The starting design was a 69-residue minibinder modelled against an NAD(P)-dependent oxidoreductase from Limosilactobacillus fermentum.

Target sequence: MTVLEQDALTLSKDELANFDVVVNAFSTSPAEADNHQKLAEHLVHRLGGDQRLLVILGAGSLLDGADDHLVVDDIKKTPGADAWIAIPEGQKKELDYLRTVSGIDWVGISPSYTFKPGPASDQMLVGNDHLLRNDAGESYTTAGTMAKAMVAEILHPAHHRECFTVANS

Starting binder: RRRERKSRSEIKLLLIIIKFISSKSYLLLLKDIIELSGVNVTVLRSTSGRNPDPEAEEIDREFEEILRR

This is the structural model for those sequences.
């Protein structure tokens, strides 16, 4: 395993060309949340059609309810959200950008409402643009479930230029 | 139509993360991707931004151990 330290926004096309799959697991402080879209743009401009781009998104970009409202709009109503809401808003801007992209084989992967430590679900729930809930009405994704879904997508591409979401059953 | 597929050992993966990890859930996710994929992983620790969470130092030390394996 190789470890590099560099500003991701300085990655060149030639450096990126060494890889078959790029996983954008980049996260930011609330103050730098616009860097979600900025890095996505940087990568899209420098990746080729033979490469894959996997992007970790957030539940804020999912839809919920009969009216298909954004989950970020529900998050804004929770106490203390003002301190960090810029992050899911930045991820929404990132996704809006990615949905305009046709020349790169990108895929977005979102956890459900709560992302927490824990082992993979024995039988994960899978969806596309809508927030998932288990039979108990809970909406959560453990780190193990998220990793299992991402590893499966890395090894066996099943989605192209779209998003999917996963949750624990 | 099938695409030509590389074996796990032939796939080269770039994993882009922020240098200072502040979430236990995120740490465990990255650990599992690195350990379970079986591909050739390069981890880029991006130097843009700083983590404002004071707990980042403890989680970052744990992640450094993962990277040394």
């Amino acid at each position: 395993m190789t470890v590099l330290e560099q500003d991701a926004l300085t990655l060149s096309k030639d450096e990126l060309a060494n890889f078959d799959v790029v996983v954008n697991a980049f996260s930011t402080s609330p103050a730098e949340a616009d860097n979600h879209q900025k890095l996505a743009e940087h990568l899209v401009h420098r990746l080729g059609g033979d490469q894959r781009l996997l992007v970790i998104l957030g539940a804020g970009s999912l839809l919920d309810g009969a009216d298909d409202h954004l989950v970020v709009d529900d998050i804004k109503k929770t106490p203390g959200a003002d301190a960090w809401i810029a992050i899911p808003e930045g991820q929404k801007k990132e996704l809006d950008y990615l949905r305009t992209v046709s020349g790169i084989d990108w895929v977005g992967i979102s956890p459900s409402y709560t992302f927490k430590p824990g082992p993979a679900s024995d039988q994960m729930l899978v969806g596309n643009d809508h927030l998932l809930r288990n039979d108990a009405g809970e909406s959560y994704t453990t780190a193990g479930t998220m990793a299992k879904a991402m590893v499966a997508e890395i090894l066996h591409p099943a989605h192209h230029r779209e998003c999917f979401t996963v949750a624990n059953s | 139509r099938r695409r030509e597929r590389k074996s796990r050992s032939e796939i080269k993966l770039l994993l882009i993360i922020i240098k200072f990890i502040s979430s236990k859930s995120y740490l465990l996710l990255l650990k599992d991707i690195i350990e379970l994929s079986g591909v050739n992983v390069t981890v880029l620790r991006s130097t843009s931004g700083r983590n404002p969470d004071p707990e980042a130092e403890e989680i970052d030390r744990e992640f450094e151990e993962i990277l040394r394996r």

The binder's first strand paired with the target's backbone around V21–V23, and its second with target T2–Q6. Its first helix lay across target F115–P117 and M146–V151, while its second reached target M1 and V3.

Nothing was measured in a lab: every structure and outcome here is a computer prediction. Each variant was built on the current lead, the best design up to that point. Edited residues always belong to the binder.

## Variant 1: I16→Y + T42→V

In the first strand, I16 touched target V22, F26 and L43; in the second, T42 touched target T2, L4 and F19. The edits were predicted to strongly disfavor complex formation. V42 kept its partners, while Y16 traded target F26 for A8, L11, L16 and L39. A bulky, polar-tipped ring may suit this greasy pocket poorly.

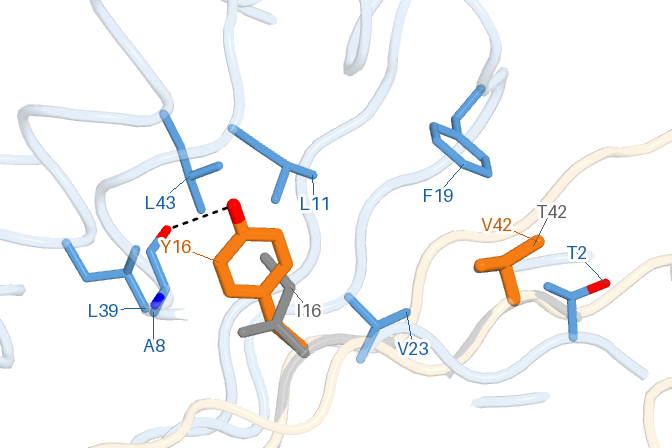
I16→Y + T42→V near target F19, V23 and L43, with old side chains gray, new ones orange and target residues blue. In every panel, a dashed line is a polar contact in that particular model; only those that persist from model to model count as bonds in the text.

## Variant 2: D32→H + T47→Y

Helix residue D32 touched target A147, and loop residue T47 ran along target E5–D7. Predicted interaction was essentially unaffected. H32 added target A143 and Y47 had no steady contact, suggesting that the threonine's hydrogen bonds were dispensable.

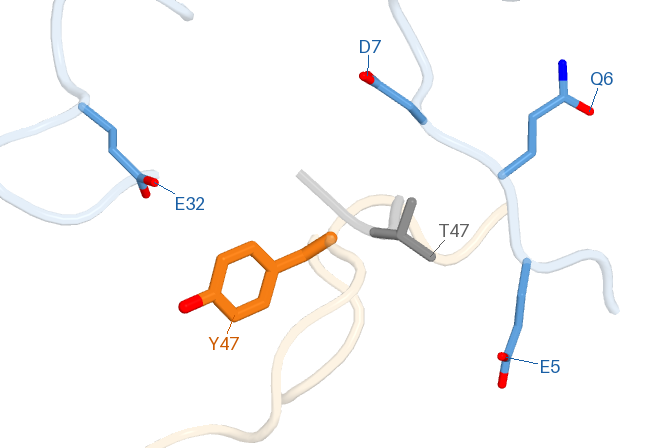
T47→Y with target E5, Q6 and D7.

## Variant 3: R5→Y + S46→A

Loop residue R5 had no steady partner, while S46, in the second strand, hydrogen-bonded to target A8 and touched F26. Engagement was expected to be preserved. Y5 stayed clear and A46 kept only target F26, so the serine hydroxyl probably contributed little.

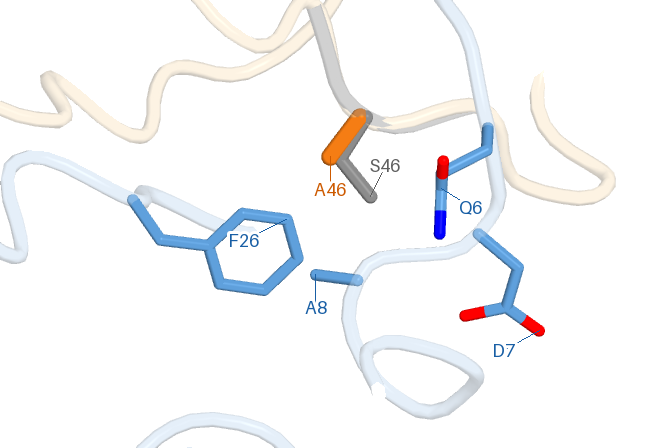
S46→A with target A8 and F26.

## Variant 4: K6→Y + L15→W

Loop residue K6 formed a salt bridge with target D20, and strand residue L15 rested on target V23. The pair seemed to disfavor the modelled complex sharply. Y6 touched target P157 instead, W15 reached A25, I56 and M150 as well, and binder R45 lost its salt bridge. Lost charge pairing or crowding by tryptophan could be responsible.

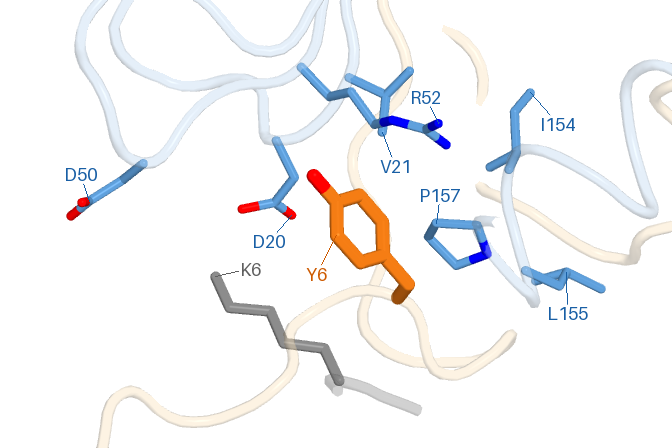
K6→Y near target D20 and P157, with the old binder laid onto the new pose.

## Variant 5: K12→E + I18→V

In the first strand, K12 touched target F19 and hydrogen-bonded to D20 and V21, while I18 grazed target F26 and S27. Computed interaction stayed about level. V18 settled against those two residues, and E12 kept every bond, plausibly because they used its backbone, which a charge reversal leaves intact.

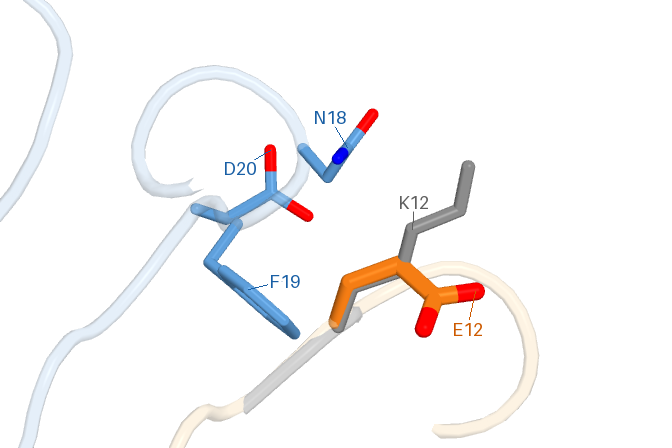
K12→E with target N18, F19 and D20.

## Variant 6: K12→E + I16→A

K12 lay beside target F19–V21, and I16 nestled among target V22, F26 and L43. Engagement was predicted to be severely impaired, and the binder found no reliable placement. Since K12→E had just been tolerated, suspicion fell on alanine, probably too small to fill the hydrophobic site.

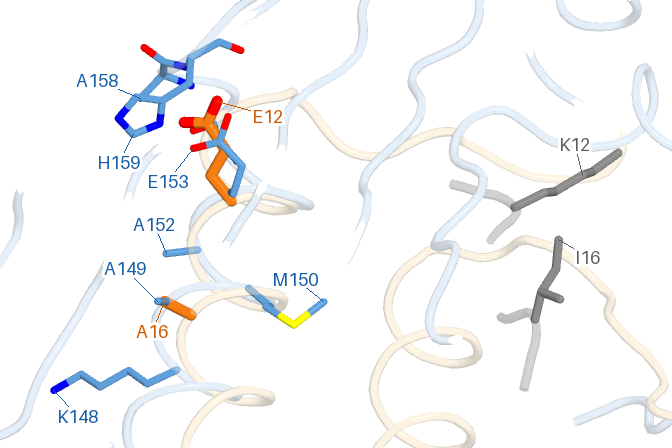
I16→A + K12→E laid onto the earlier design's pose, with target residues including M150, E153 and H156.

## Variant 7: L14→N + S48→H

Strand residue L14 touched target F19 and V22, and loop residue S48 brushed target D7 and F26. These edits were predicted to disfavor the complex. H48 gained hydrogen bonds to target D7 and N35, but N14 lost V22 and took over binder K12's bonds to D20. A polar residue on this hydrophobic face may have made the strand slip.

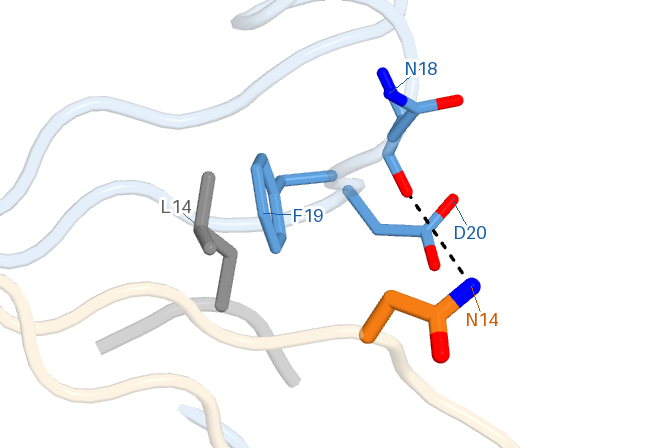
L14→N beside target N18, F19 and D20, with the old binder laid onto the new pose.

## Variant 8: I33→E + L44→F

Helix residue I33 sat on target A147 and M150, and strand residue L44 on target L4, Q6, A8 and L11. Modelled interaction was heavily disfavored. The binder shifted: E33 moved to target V151, F44 added D7, and binder K12 lost backbone bonds. A charge on a nonpolar patch or an oversized ring could explain it.

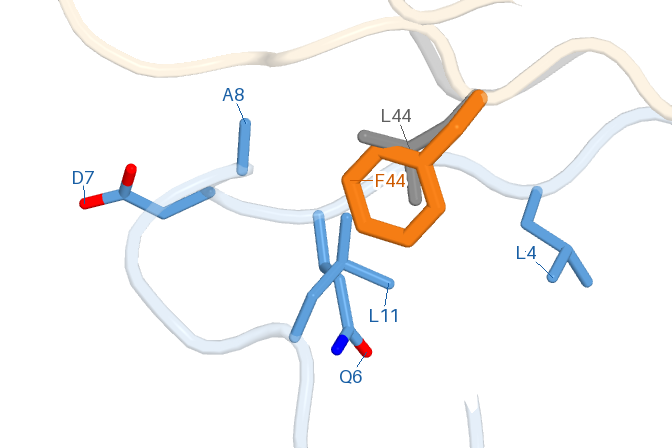
L44→F with target L4, Q6, A8 and L11.

## Variant 9: V43→F + L44→M

In the second strand, V43 touched target M1, beside L44 in its hollow between target L4 and L11. Expected engagement fell. F43 added target V3, while M44 lost A8, hinting that flexible methionine fitted less snugly than leucine, though either edit could be the cause.

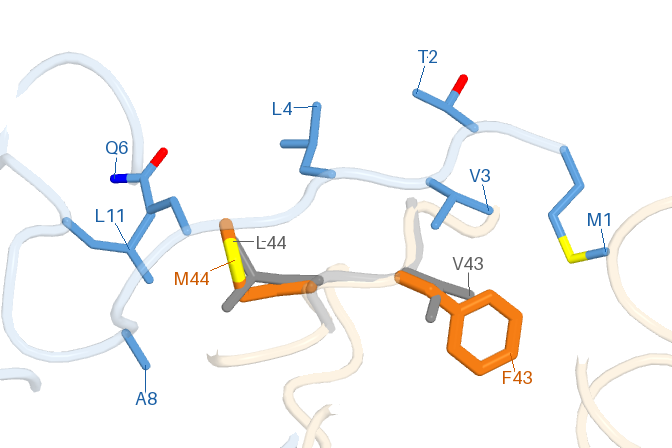
V43→F + L44→M with target M1, V3, A8 and L11.

## Variant 10: E10→R + R45→Y

Loop residue E10 skimmed target D20, while strand residue R45 touched target V3 and formed a salt bridge with E5. Against the current lead, the pair was predicted to disfavor binding. R10 remained marginal, and Y45 kept the packing and backbone bonds, leaving the missing salt bridge as a likely cause.

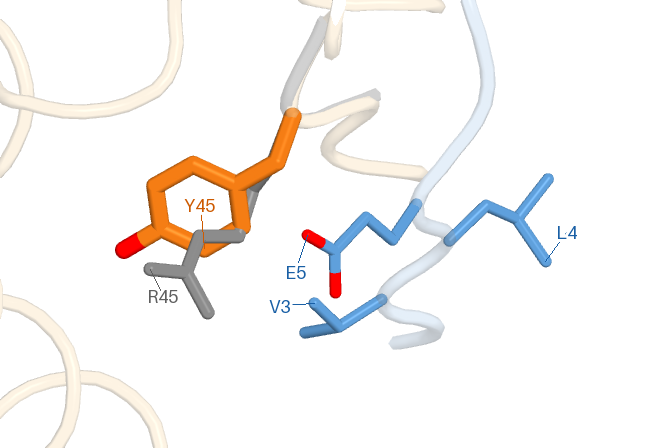
R45→Y with target V3, L4 and E5.

## Variant 11: L13→F + L28→Y

Strand residue L13 lay between target V23 and I154, and helix residue L28 touched target P117. Predicted interaction weakened. Y28 kept its partner, F13 swapped target V23 for V21, and contacts along the binder's first helix rearranged. The larger rings may have unsettled the fit.

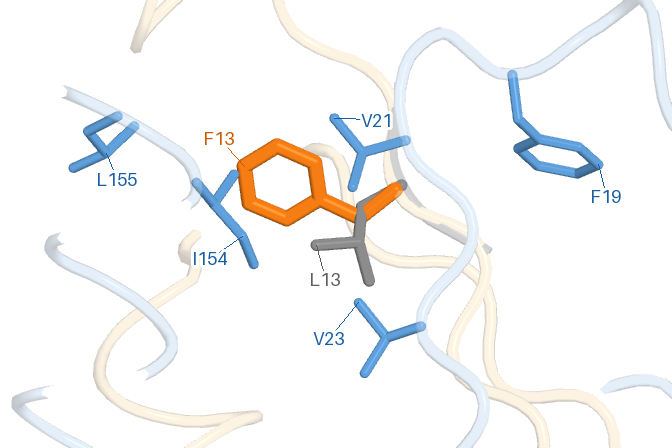
L13→F with target V21, V23 and I154.

## Variant 12: V43→D + T47→I

V43 rested on target M1, and T47 hydrogen-bonded to target Q6 and D7. Engagement was expected to suffer greatly. D43 lost target M1, I47 lost the D7 bond, and binder R45's salt bridge disappeared. Position 47 had tolerated tyrosine, so aspartate, charged and a poor strand former, was the likelier cause.

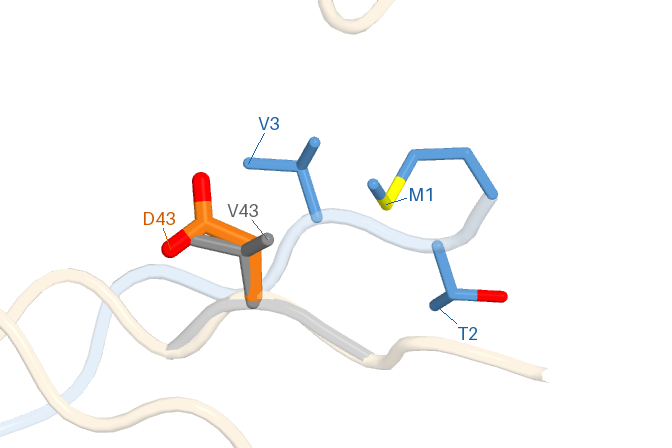
V43→D with target M1, T2 and V3.

## Variant 13: I17→V + S25→A

Strand residue I17 only grazed target A25 and F26, while helix residue S25 touched target F115 and K116. The edits were predicted to favor complex formation, and the variant became the current lead. V17 stayed peripheral, and binder A25 added target P117. Alanine suits helices and nonpolar surfaces, which may have helped, though neither edit was tested alone.

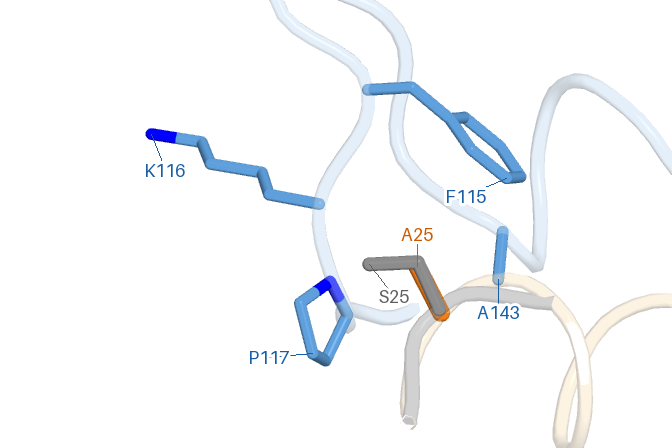
S25→A with target F115, K116 and P117.

## Variant 14: R8→P + R50→P

Both arginines sat in loops, R8 against target L155 and R50 just reaching target E32. Computed interaction improved, so both prolines joined I17→V + S25→A in the current lead. P8 kept target L155, and P50 met T28. Proline restricts backbone motion and may have steadied either loop.

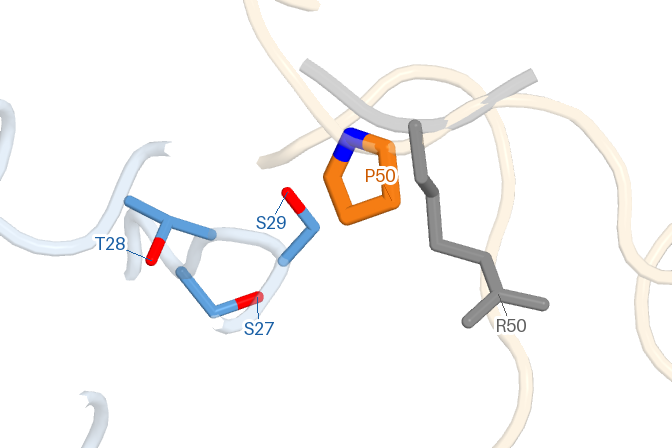
R50→P with target S27, T28 and S29.

## Variant 15: L30→G + L44→I

Helix residue L30 brushed target A25, and L44 occupied its hollow by target A8 and L11. Engagement was predicted to drop steeply. G30 had no steady contact, I44 lost target A8 and L11, and binder K19 lost its salt bridge to target E5. Isoleucine's branching may have shortened its reach, or glycine may have loosened the helix.

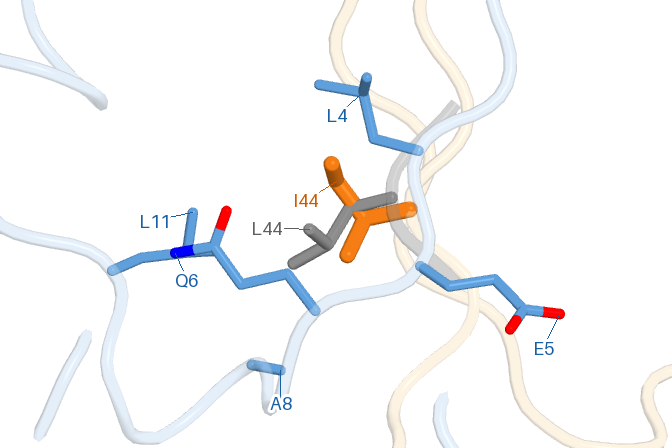
L44→I with target L4, Q6, A8 and L11.

## Variant 16: I11→V + L30→I

Loop residue I11 lightly touched target D20, V21, I154 and L155, and L30 skimmed target A25. The modelled complex seemed about as favorable as before. V11 withdrew from target I154 and L155, while I30 stayed near A25. Such glancing contacts apparently allowed conservative swaps.

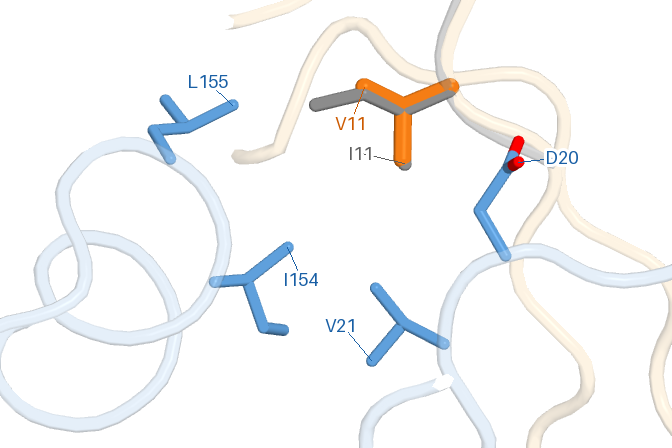
I11→V with target D20, V21, I154 and L155.

## Variant 17: L14→I + I66→L

L14 sat on target F19 and V22, and I66, in the second helix, grazed target M1. Predicted interaction hardly changed. Both replacements kept their partners, and I14 held the backbone pairing that asparagine had shifted, suggesting that hydrophobicity mattered more here than exact shape.

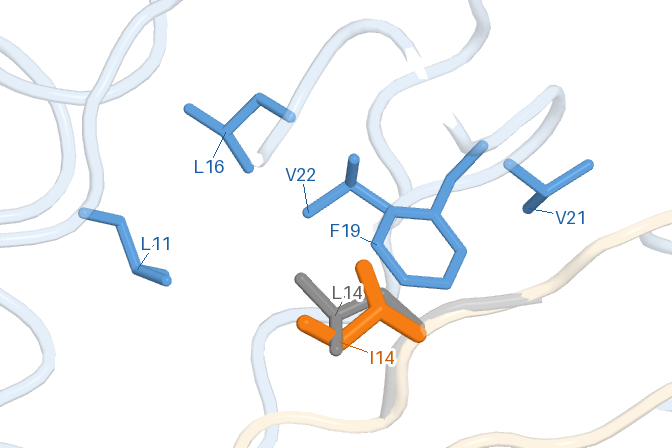
L14→I with target F19, V21 and V22.

## Variant 18: S9→G + I33→V

Loop residue S9 had no steady partner, and I33 now touched only target M150. Engagement was expected to hold about steady. G9 stayed clear and V33 touched target A147 and M150, so a smaller nonpolar side chain seemed sufficient.

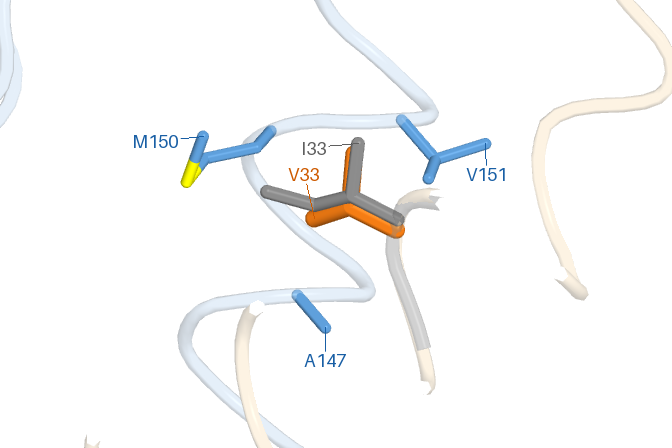
I33→V with target A147, M150 and V151.

## The final design

The best design was variant 14, carrying R8→P + I17→V + S25→A + R50→P. It had a confidently modelled interface and was predicted to bind better than the start.

Final binder: RRRERKSPSEIKLLLIVIKFISSKAYLLLLKDIIELSGVNVTVLRSTSGPNPDPEAEEIDREFEEILRR

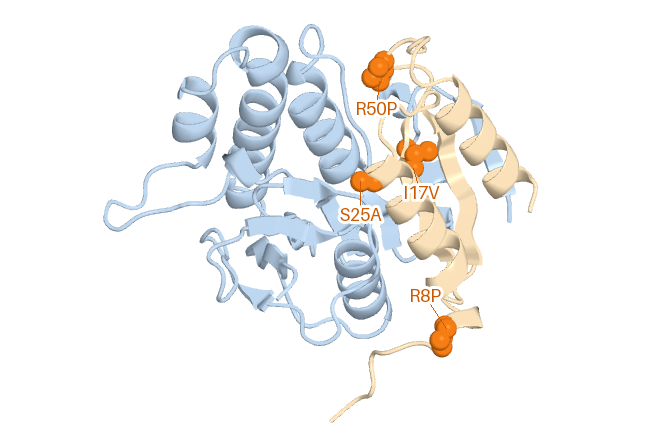
The whole final complex, target pale blue and binder pale orange, with side chains changed from the start as orange spheres.

Because edits came in pairs, preferences at single positions are inferences. The predictions favor two binder strands paired with the target's backbone and lined with medium-sized hydrophobic residues. On the first, that means L13 and L15 by target V23, leucine or isoleucine at 14 against target F19 and V22, and I16 by target L43. On the second, it means V43 on target M1, L44 reaching target A8 and L11, and R45 pairing with target E5.

On the binder's first helix, the predictions favor alanine at 25 against target F115–P117, and isoleucine or valine at 33 against target M150. Prolines at loop positions 8 and 50 did well together, while positions 12, 46 and 47 looked forgiving.

The predictions argue against aromatic rings at binder positions 13, 15, 16 and 43–45, alanine at 16, and polar or charged residues at 14, 33 and 43. They also support keeping leucine at 44, since every variant that replaced it fared worse.